Interviewer: A tryptophan flanked by arginines sits on a loop of our target, an isomerase from Comamonas. The target sequence is: MLAAVARLVQLYEQLTPQHLDSLHLCYAPQAHFKDPFNDVRGVASIRQVFAHMFATLDAPRFAVTEQLVQGQQAFLAWEFHFRLRRWRADQPQCIRGGSLLRFDAQGLVQEHRDYWDTAEELYEKLPVLGVLMRALRRAGAAPQAQA

Our helical minibinder of 94 residues starts as: DAELQRRIEALLQKLQAIILAMREIKSEGQAKAVARAQQEAIKAVDELQEEAKDNPAFMAILKGARKVYIKILIHHYMAYGFDGSEYNPNRQNQ

A model of the two together, with the target as the first chain:
Amino acid sequence: MLAAVARLVQLYEQLTPQHLDSLHLCYAPQAHFKDPFNDVRGVASIRQVFAHMFATLDAPRFAVTEQLVQGQQAFLAWEFHFRLRRWRADQPQCIRGGSLLRFDAQGLVQEHRDYWDTAEELYEKLPVLGVLMRALRRAGAAPQAQA
Amino acid sequence: DAELQRRIEALLQKLQAIILAMREIKSEGQAKAVARAQQEAIKAVDELQEEAKDNPAFMAILKGARKVYIKILIHHYMAYGFDGSEYNPNRQNQ
């Protein structure tokens, strides 16, 4: 079980367009993959999900931050790093999420459910806006603060 | 200057209002209204950054505002898509 999880973590952290032809080494032929926008079965369909990611995002990569393994299931917490391909903003972006995985007896992924919630990442920015508003007031307050 | 400061504050307040409005989107019309507010906000960020380029403190604040805007954009894109099926060929039409 630990070897199967290690292979998947390696796939996550070293994923490139070229690795899309090797997904069968980690996924069972009829694996079920689900995330907030996709619900597909089969390695070929899973490959299309990842290919779409490379077509729409620049330099997508995962960094696994936590692993929990119990029986034939695992949970991987990760950061997903990328840049927006079709916008002028070329700054690195990060979304936090996790993957719930169930492995078959051969150590191949049979079930893969991604949970990522951009709402949580967004709402954490409300306190940041408060900090920015306070900094703005300080920047305009005193003559010696304007040097 | 004081006028530039007021416009930056208005932008920050607008970003806050957009985030709060996104919590309560219950219709396509509300989603479109939020999308329009996003476009207005990014235009304002671009204009204010040009006007504030010689003020390091204002520029730092506007860079923070742009980071908040990008999270708004990512959330809206990921939650609603563009024309859905055109951008995600694996999305189910159900």
């Amino acid at each position: 079980m630990l070897a199967a999880v290690a292979r998947l973590v390696q796939l996550y952290e070293q994923l490139t367009p070229q690795h899309l032809d090797s997904l069968h080494l980690c996924y069972a032929p009829q694996a079920h993959f689900k995330d907030p926008f996709n619900d597909v079965r089969g390695v070929a369909s899973i490959r299309q999900v990842f290919a779409h990611m490379f077509a729409t995002l620049d330099a997508p990569r995962f960094a696994v931050t936590e692993q929990l393994v119990q029986g034939q299931q695992a949970f991987l917490a990760w950061e997903f790093h990328f840049r927006l391909r079709r916008w002028r903003a070329d700054q690195p972006q990060c979304i936090r999420g996790g993957s719930l995985l169930r492995f078959d007896a051969q150590g191949l992924v049979q079930e893969h459910r991604d949970y990522w919630d951009t709402a949580e990442e967004l709402y954490e920015k409300l306190p940041v806006l408060g900090v920015l508003m306070r900094a703005l007031r300080r920047a305009g307050a005193a003559p010696q603060a304007q040097a | 200057d004081a006028e530039l400061q007021r416009r930056i504050e208005a932008l920050l307040q607008k970003l806050q209002a957009i985030i709060l409005a996104m919590r309560e989107i219950k219709s396509e019309g509300q989603a479109k209204a939020v999308a329009r507010a996003q476009q207005e906000a990014i235009k304002a960020v671009d204009e204010l950054q040009e006007e504030a380029k010689d003020n390091p403190a204002f520029m730092a604040i506007l860079k923070g505002a742009r980071k908040v805007y990008i999270k708004i954009l990512i959330h809206h894109y990921m939650a609603y898509g563009f024309d859905g099926s055109e951008y995600n060929p694996n999305r189910q039409n159900q």

What kind of evidence do we have?

Designer: Every structure and outcome here is computed, and none of these binders has been made or measured.

Interviewer: Each step mutates the working design, the best so far. What does R66E, in the binder's third helix, do?

Designer: The modelled interface improves greatly. Arginine has no steady partner, whereas glutamate lies against target W87 and R88, forms a salt bridge with R88 and hydrogen bonds to target Q91. A negative charge probably suits this arginine-rich loop. R66E enters the working design.

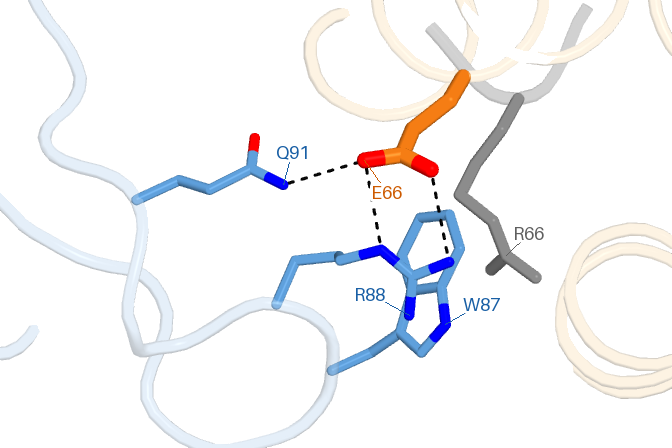
R66E beside target W87, R88 and Q91, with the old side chain gray, the new one orange and target residues blue. Dashes in these pictures mark polar contacts in a single prediction; the discussion ignores those that don't recur across predictions.

Interviewer: What about L12I in the first helix, with Q49W in the second?

Designer: That pair is predicted to bind far more weakly, so it is dropped. Residue 12 trades target L132 for L129 while keeping M133, and tryptophan loses the glutamine's hydrogen bond to target R88. The whole binder shifts, and either mutation could be responsible.

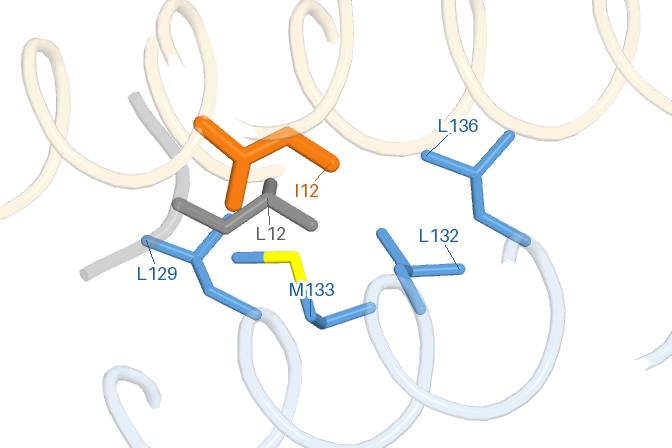
L12I among target L129, L132, M133 and L136.

Interviewer: And Y69L, in the third helix?

Designer: The modelled interface improves, and Y69L is kept. Both side chains rest against target W87. The smaller leucine may fit beside that ring more comfortably, though the contacts don't establish why.

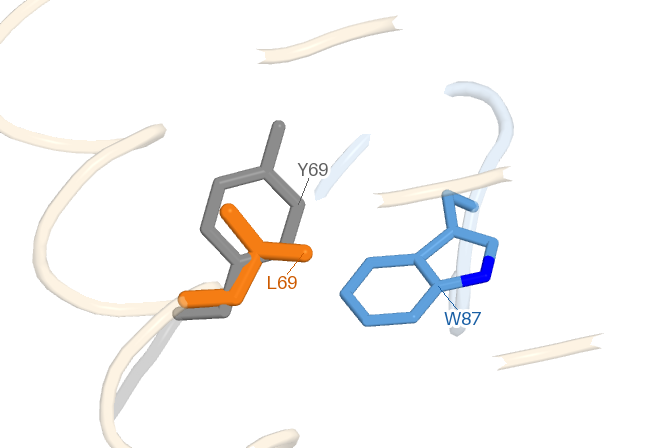
Y69L next to target W87.

Interviewer: How does A65W fare, one turn earlier?

Designer: Predicted binding is weaker, so alanine stays. It only grazes target L132, while tryptophan reaches target L129. However, binder L12, Q13 and L15 lose contacts along that target helix, suggesting that the large ring crowds them away.

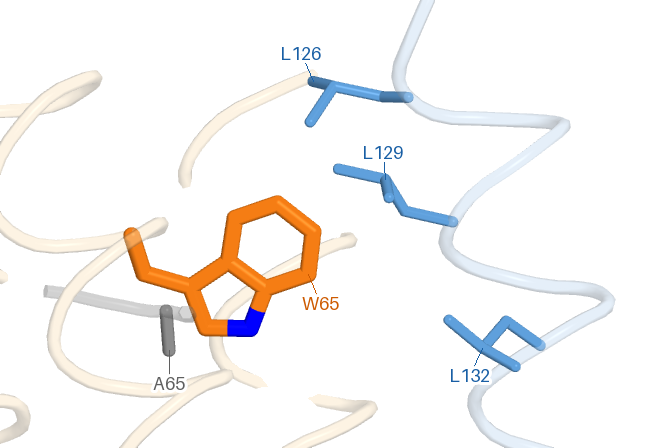
A65W with target L126, L129 and L132.

Interviewer: Suppose the first and second helices each take an arginine, Q5R and V45R.

Designer: The modelled interface deteriorates, and neither is retained. Residue 5 keeps target L136 and adds G140. Residue 45 gives up valine's contact with target W87 and puts a positive charge near R88. Repulsion is a plausible cause, but this step doesn't isolate it.

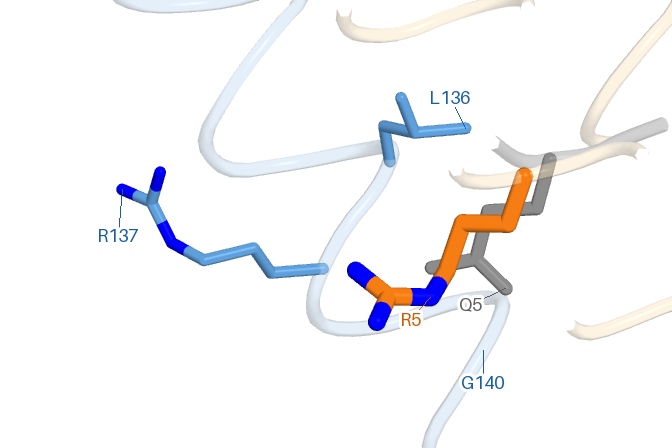
Q5R near target L136, R137 and G140.

Interviewer: What happens with V68A in the third helix?

Designer: Predicted binding is about the same, and valine remains. Alanine barely reaches target L129, which valine packs against, while binder L20 picks up target L126. The valine's extra bulk appears dispensable.

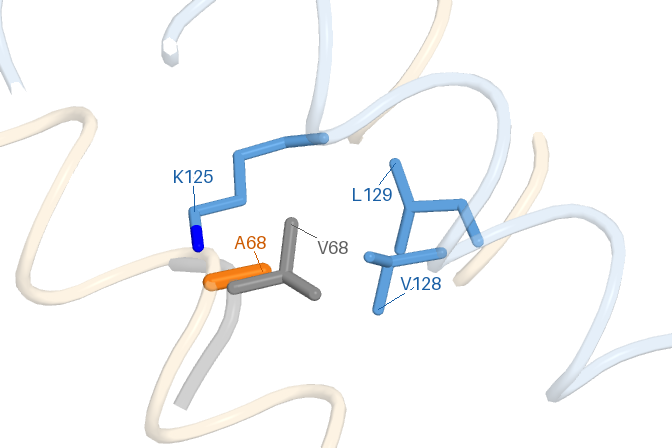
V68A alongside target K125, V128 and L129.

Interviewer: And R91K, in the binder's tail?

Designer: The modelled interface is no better or worse, so arginine stays. It skims target F37, N38, D39 and H52, whereas lysine keeps the charge and hydrogen bonds to N38. An added bond needn't bring a net gain.

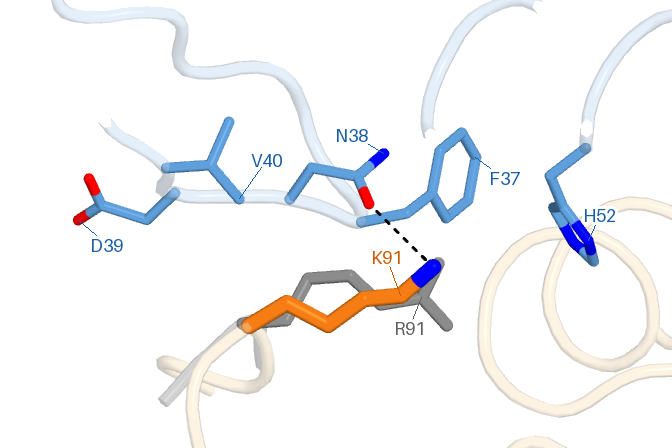
R91K near target F37, N38, D39 and H52.

Interviewer: What do L73W and H75Y do in the third helix?

Designer: Together they weaken predicted binding and are set aside. Residue 73 moves from target W87 to L84. Tyrosine keeps the histidine's contact with target L122 and adds F37, T118 and A119, but binder M78 and F82 lose target T56. The larger rings may disturb their neighbours, though their effects can't be separated.

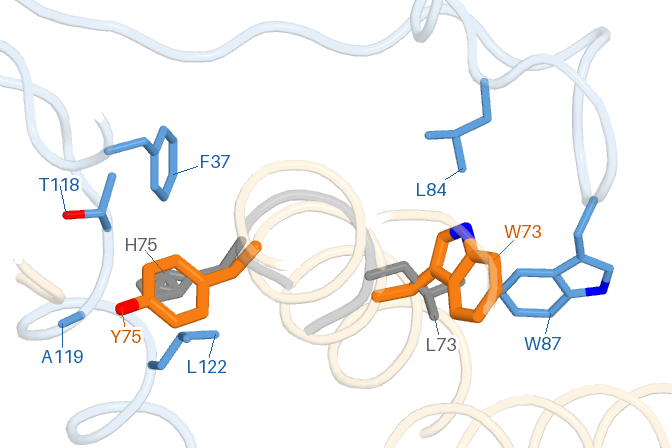
H75Y and L73W with target F37, L84, W87, T118, A119 and L122.

Interviewer: How about aspartates in the first and third helices, Q5D and E66D?

Designer: The modelled interface deteriorates, leaving the working design as it is. Residue 5 exchanges target L136 for M133 and a salt bridge with R137. Binder D66 still pairs with target R88, but no longer packs against it or bonds to Q91. Aspartate may be too short there, although first-helix contacts also rearrange.

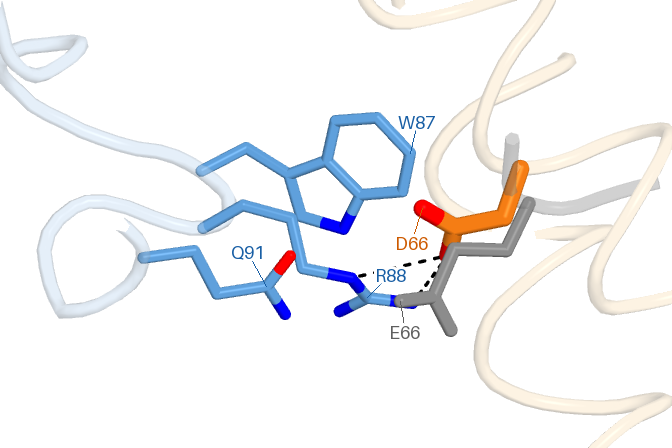
E66D beside target W87, R88 and Q91.

Interviewer: And R23Q in the first helix, with M78Y in the third?

Designer: Predicted binding hardly changes, and neither is adopted. Glutamine loses most of the arginine's contact with target Y123. Tyrosine keeps the methionine's contacts with target F37, H52 and W116, loses T56 and L57, and hydrogen bonds to D35. The effects could cancel, or both could be small.

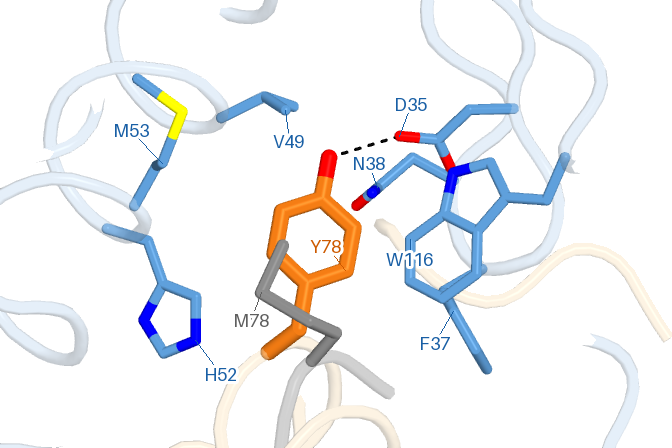
M78Y among target D35, F37, H52 and W116.

Interviewer: What does E66W do?

Designer: This variant is predicted to bind far more weakly, so glutamate stays. Tryptophan still lies against target W87 and R88, but the salt bridge and the bond to Q91 vanish. Binder V45, D46 and L69 also lose target W87. Bulk seems a poor substitute for a well-placed charge.

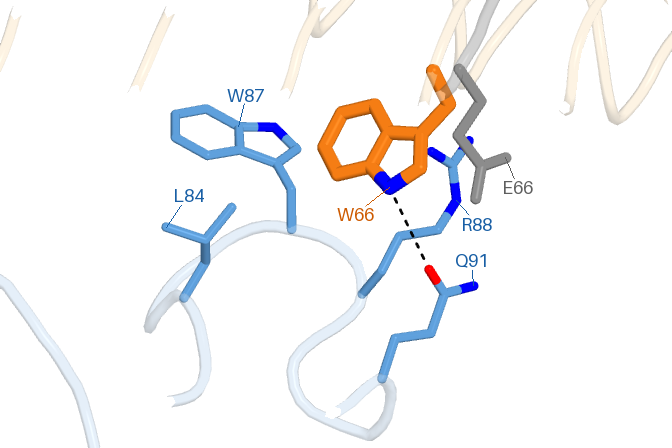
E66W with target L84, W87, R88 and Q91.

Interviewer: What about L73Q, with F82P in the loop after the binder's third helix?

Designer: The pair is predicted to bind more tightly, and both join the working design. Leucine rests on target W87, while glutamine only brushes L84 and W87. Proline contacts target R86 in place of the phenylalanine's T56 and R85. Proline may steady the loop, or glutamine may suit the interface edge, but this step credits neither alone.

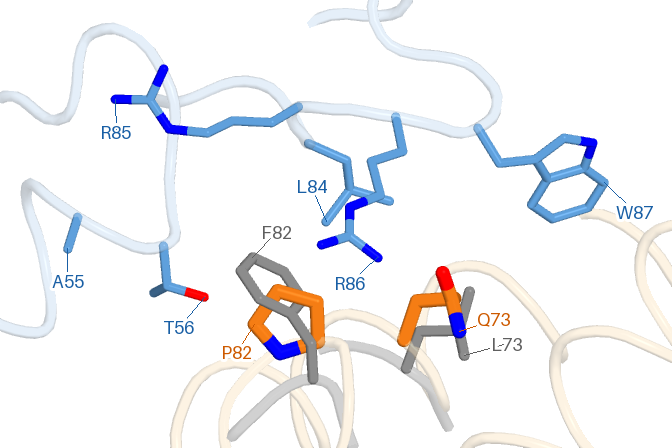
F82P and L73Q near target T56, L84, R85, R86 and W87.

Interviewer: How does I74V fare in the third helix?

Designer: The modelled interface deteriorates, so isoleucine is retained. It touches target F82, Q93 and W116, whereas valine touches F82 and I95. Binder K71 and H75 also lose their bonds to target E120. Isoleucine's extra carbon probably helps seat this helix against the target's strands.

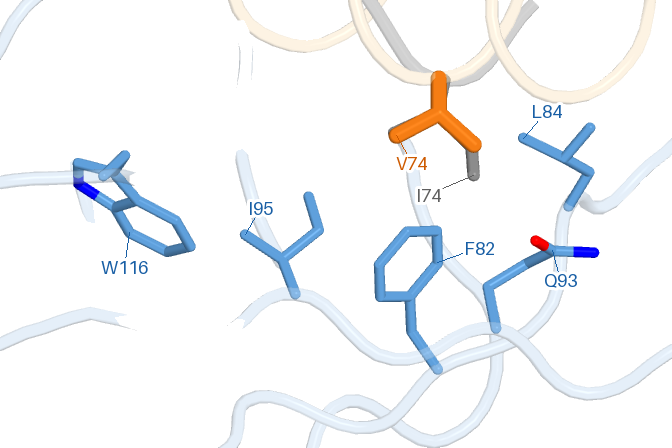
I74V among target F82, Q93, I95 and W116.

Interviewer: And Y77D, a turn further along?

Designer: Predicted binding holds roughly level, and tyrosine stays. Aspartate keeps the backbone hydrogen bond to target H52 and replaces packing on T56 and L84 with a salt bridge to R86. It looks like an even trade.

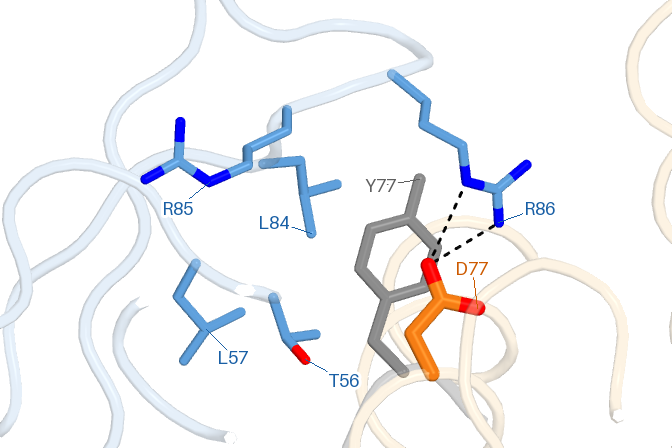
Y77D beside target T56, L84 and R86.

Interviewer: What follows from I61D and H75N in the same helix?

Designer: The modelled interface deteriorates sharply, and both are discarded. Aspartate loses the isoleucine's hold on target A135 and L136, barely reaching P127. Asparagine swaps the histidine's contacts with target W116, L122 and the E120 backbone for F37 and the A119 backbone, and the binder shifts position. A charge facing a hydrophobic patch is a likely cost, but either mutation may contribute.

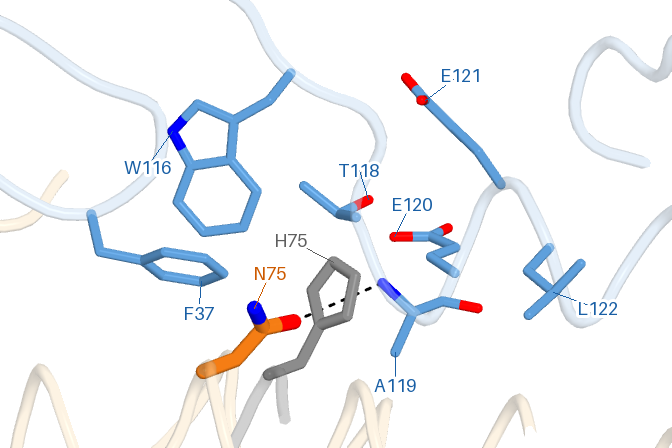
H75N with target F37, W116, A119, E120 and L122.

Interviewer: How about L15I in the first helix and I70V in the third?

Designer: Binding is expected to be weaker, so neither carries forward. Residue 15 still touches target L129, while residue 70 keeps target W87 but loses R88. The binder's bonds to target E120 also disappear. Exact side-chain shape may matter at either position.

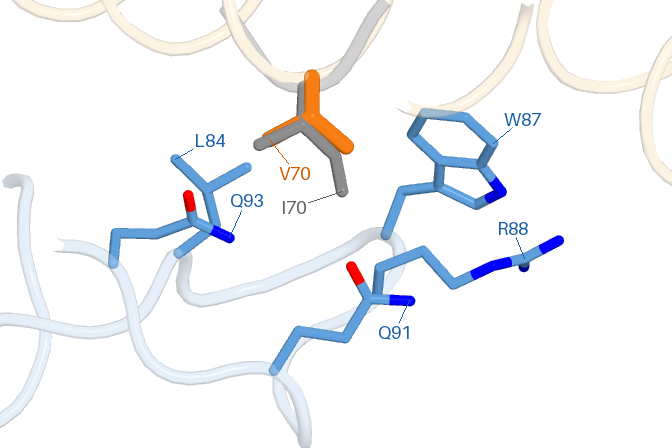
I70V near target W87 and R88.

Interviewer: And Q73I on its own?

Designer: It is predicted to bind more weakly, so glutamine stays. Isoleucine packs against target L84 and W87, which glutamine only skims, but binder I74 loses target W116, H75 loses target E120, and P82 loses target R86. Closer packing here may pull those neighbours out of place.

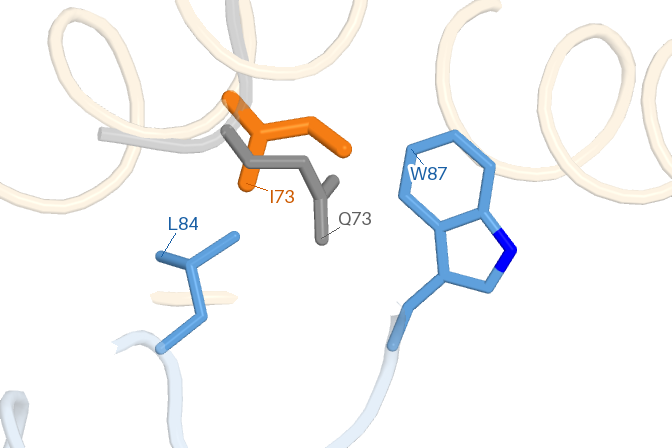
Q73I beside target L84 and W87.

Interviewer: Which design comes out best overall?

Designer: The one carrying R66E, Y69L, L73Q and F82P. It is predicted to bind far more tightly than the start, with a confidently modelled interface. Its sequence is: DAELQRRIEALLQKLQAIILAMREIKSEGQAKAVARAQQEAIKAVDELQEEAKDNPAFMAILKGAEKVLIKIQIHHYMAYGPDGSEYNPNRQNQ

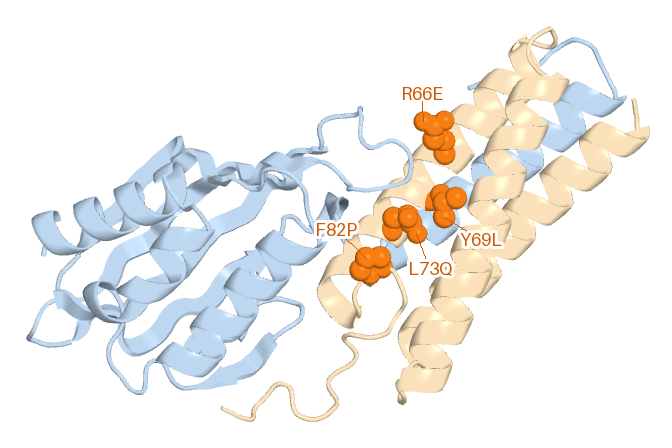
The final complex, with the target pale blue, the binder pale orange and side chains that differ from the start as orange spheres.

Interviewer: So what does this target want from a binder?

Designer: At the target's W87 and R88 loop, the predictions favor glutamate at binder position 66 over arginine or tryptophan, and leucine over tyrosine at 69. Binder V45 and I70 add packing there, while D46 and Q49 supply polar bonds. Glutamine is preferred to isoleucine at 73, and proline at 82 is supported only in its company.

Binder I74 meets the target's strands better than valine does, and neighbouring H75 links target W116, L122 and the E120 backbone. Hydrophobic binder residues I8, L12, L15, I19, F58 and I61 cover the target's helical surface from L122 to A139. Binder positions 23, 68, 77, 78 and 91 tolerate the mutations tried.

The predictions disfavor tryptophan at binder position 65. Less certainly, because those mutations come in pairs, they argue against positive charge near target R88, an acid facing target A135 and L136, and replacing binder H75.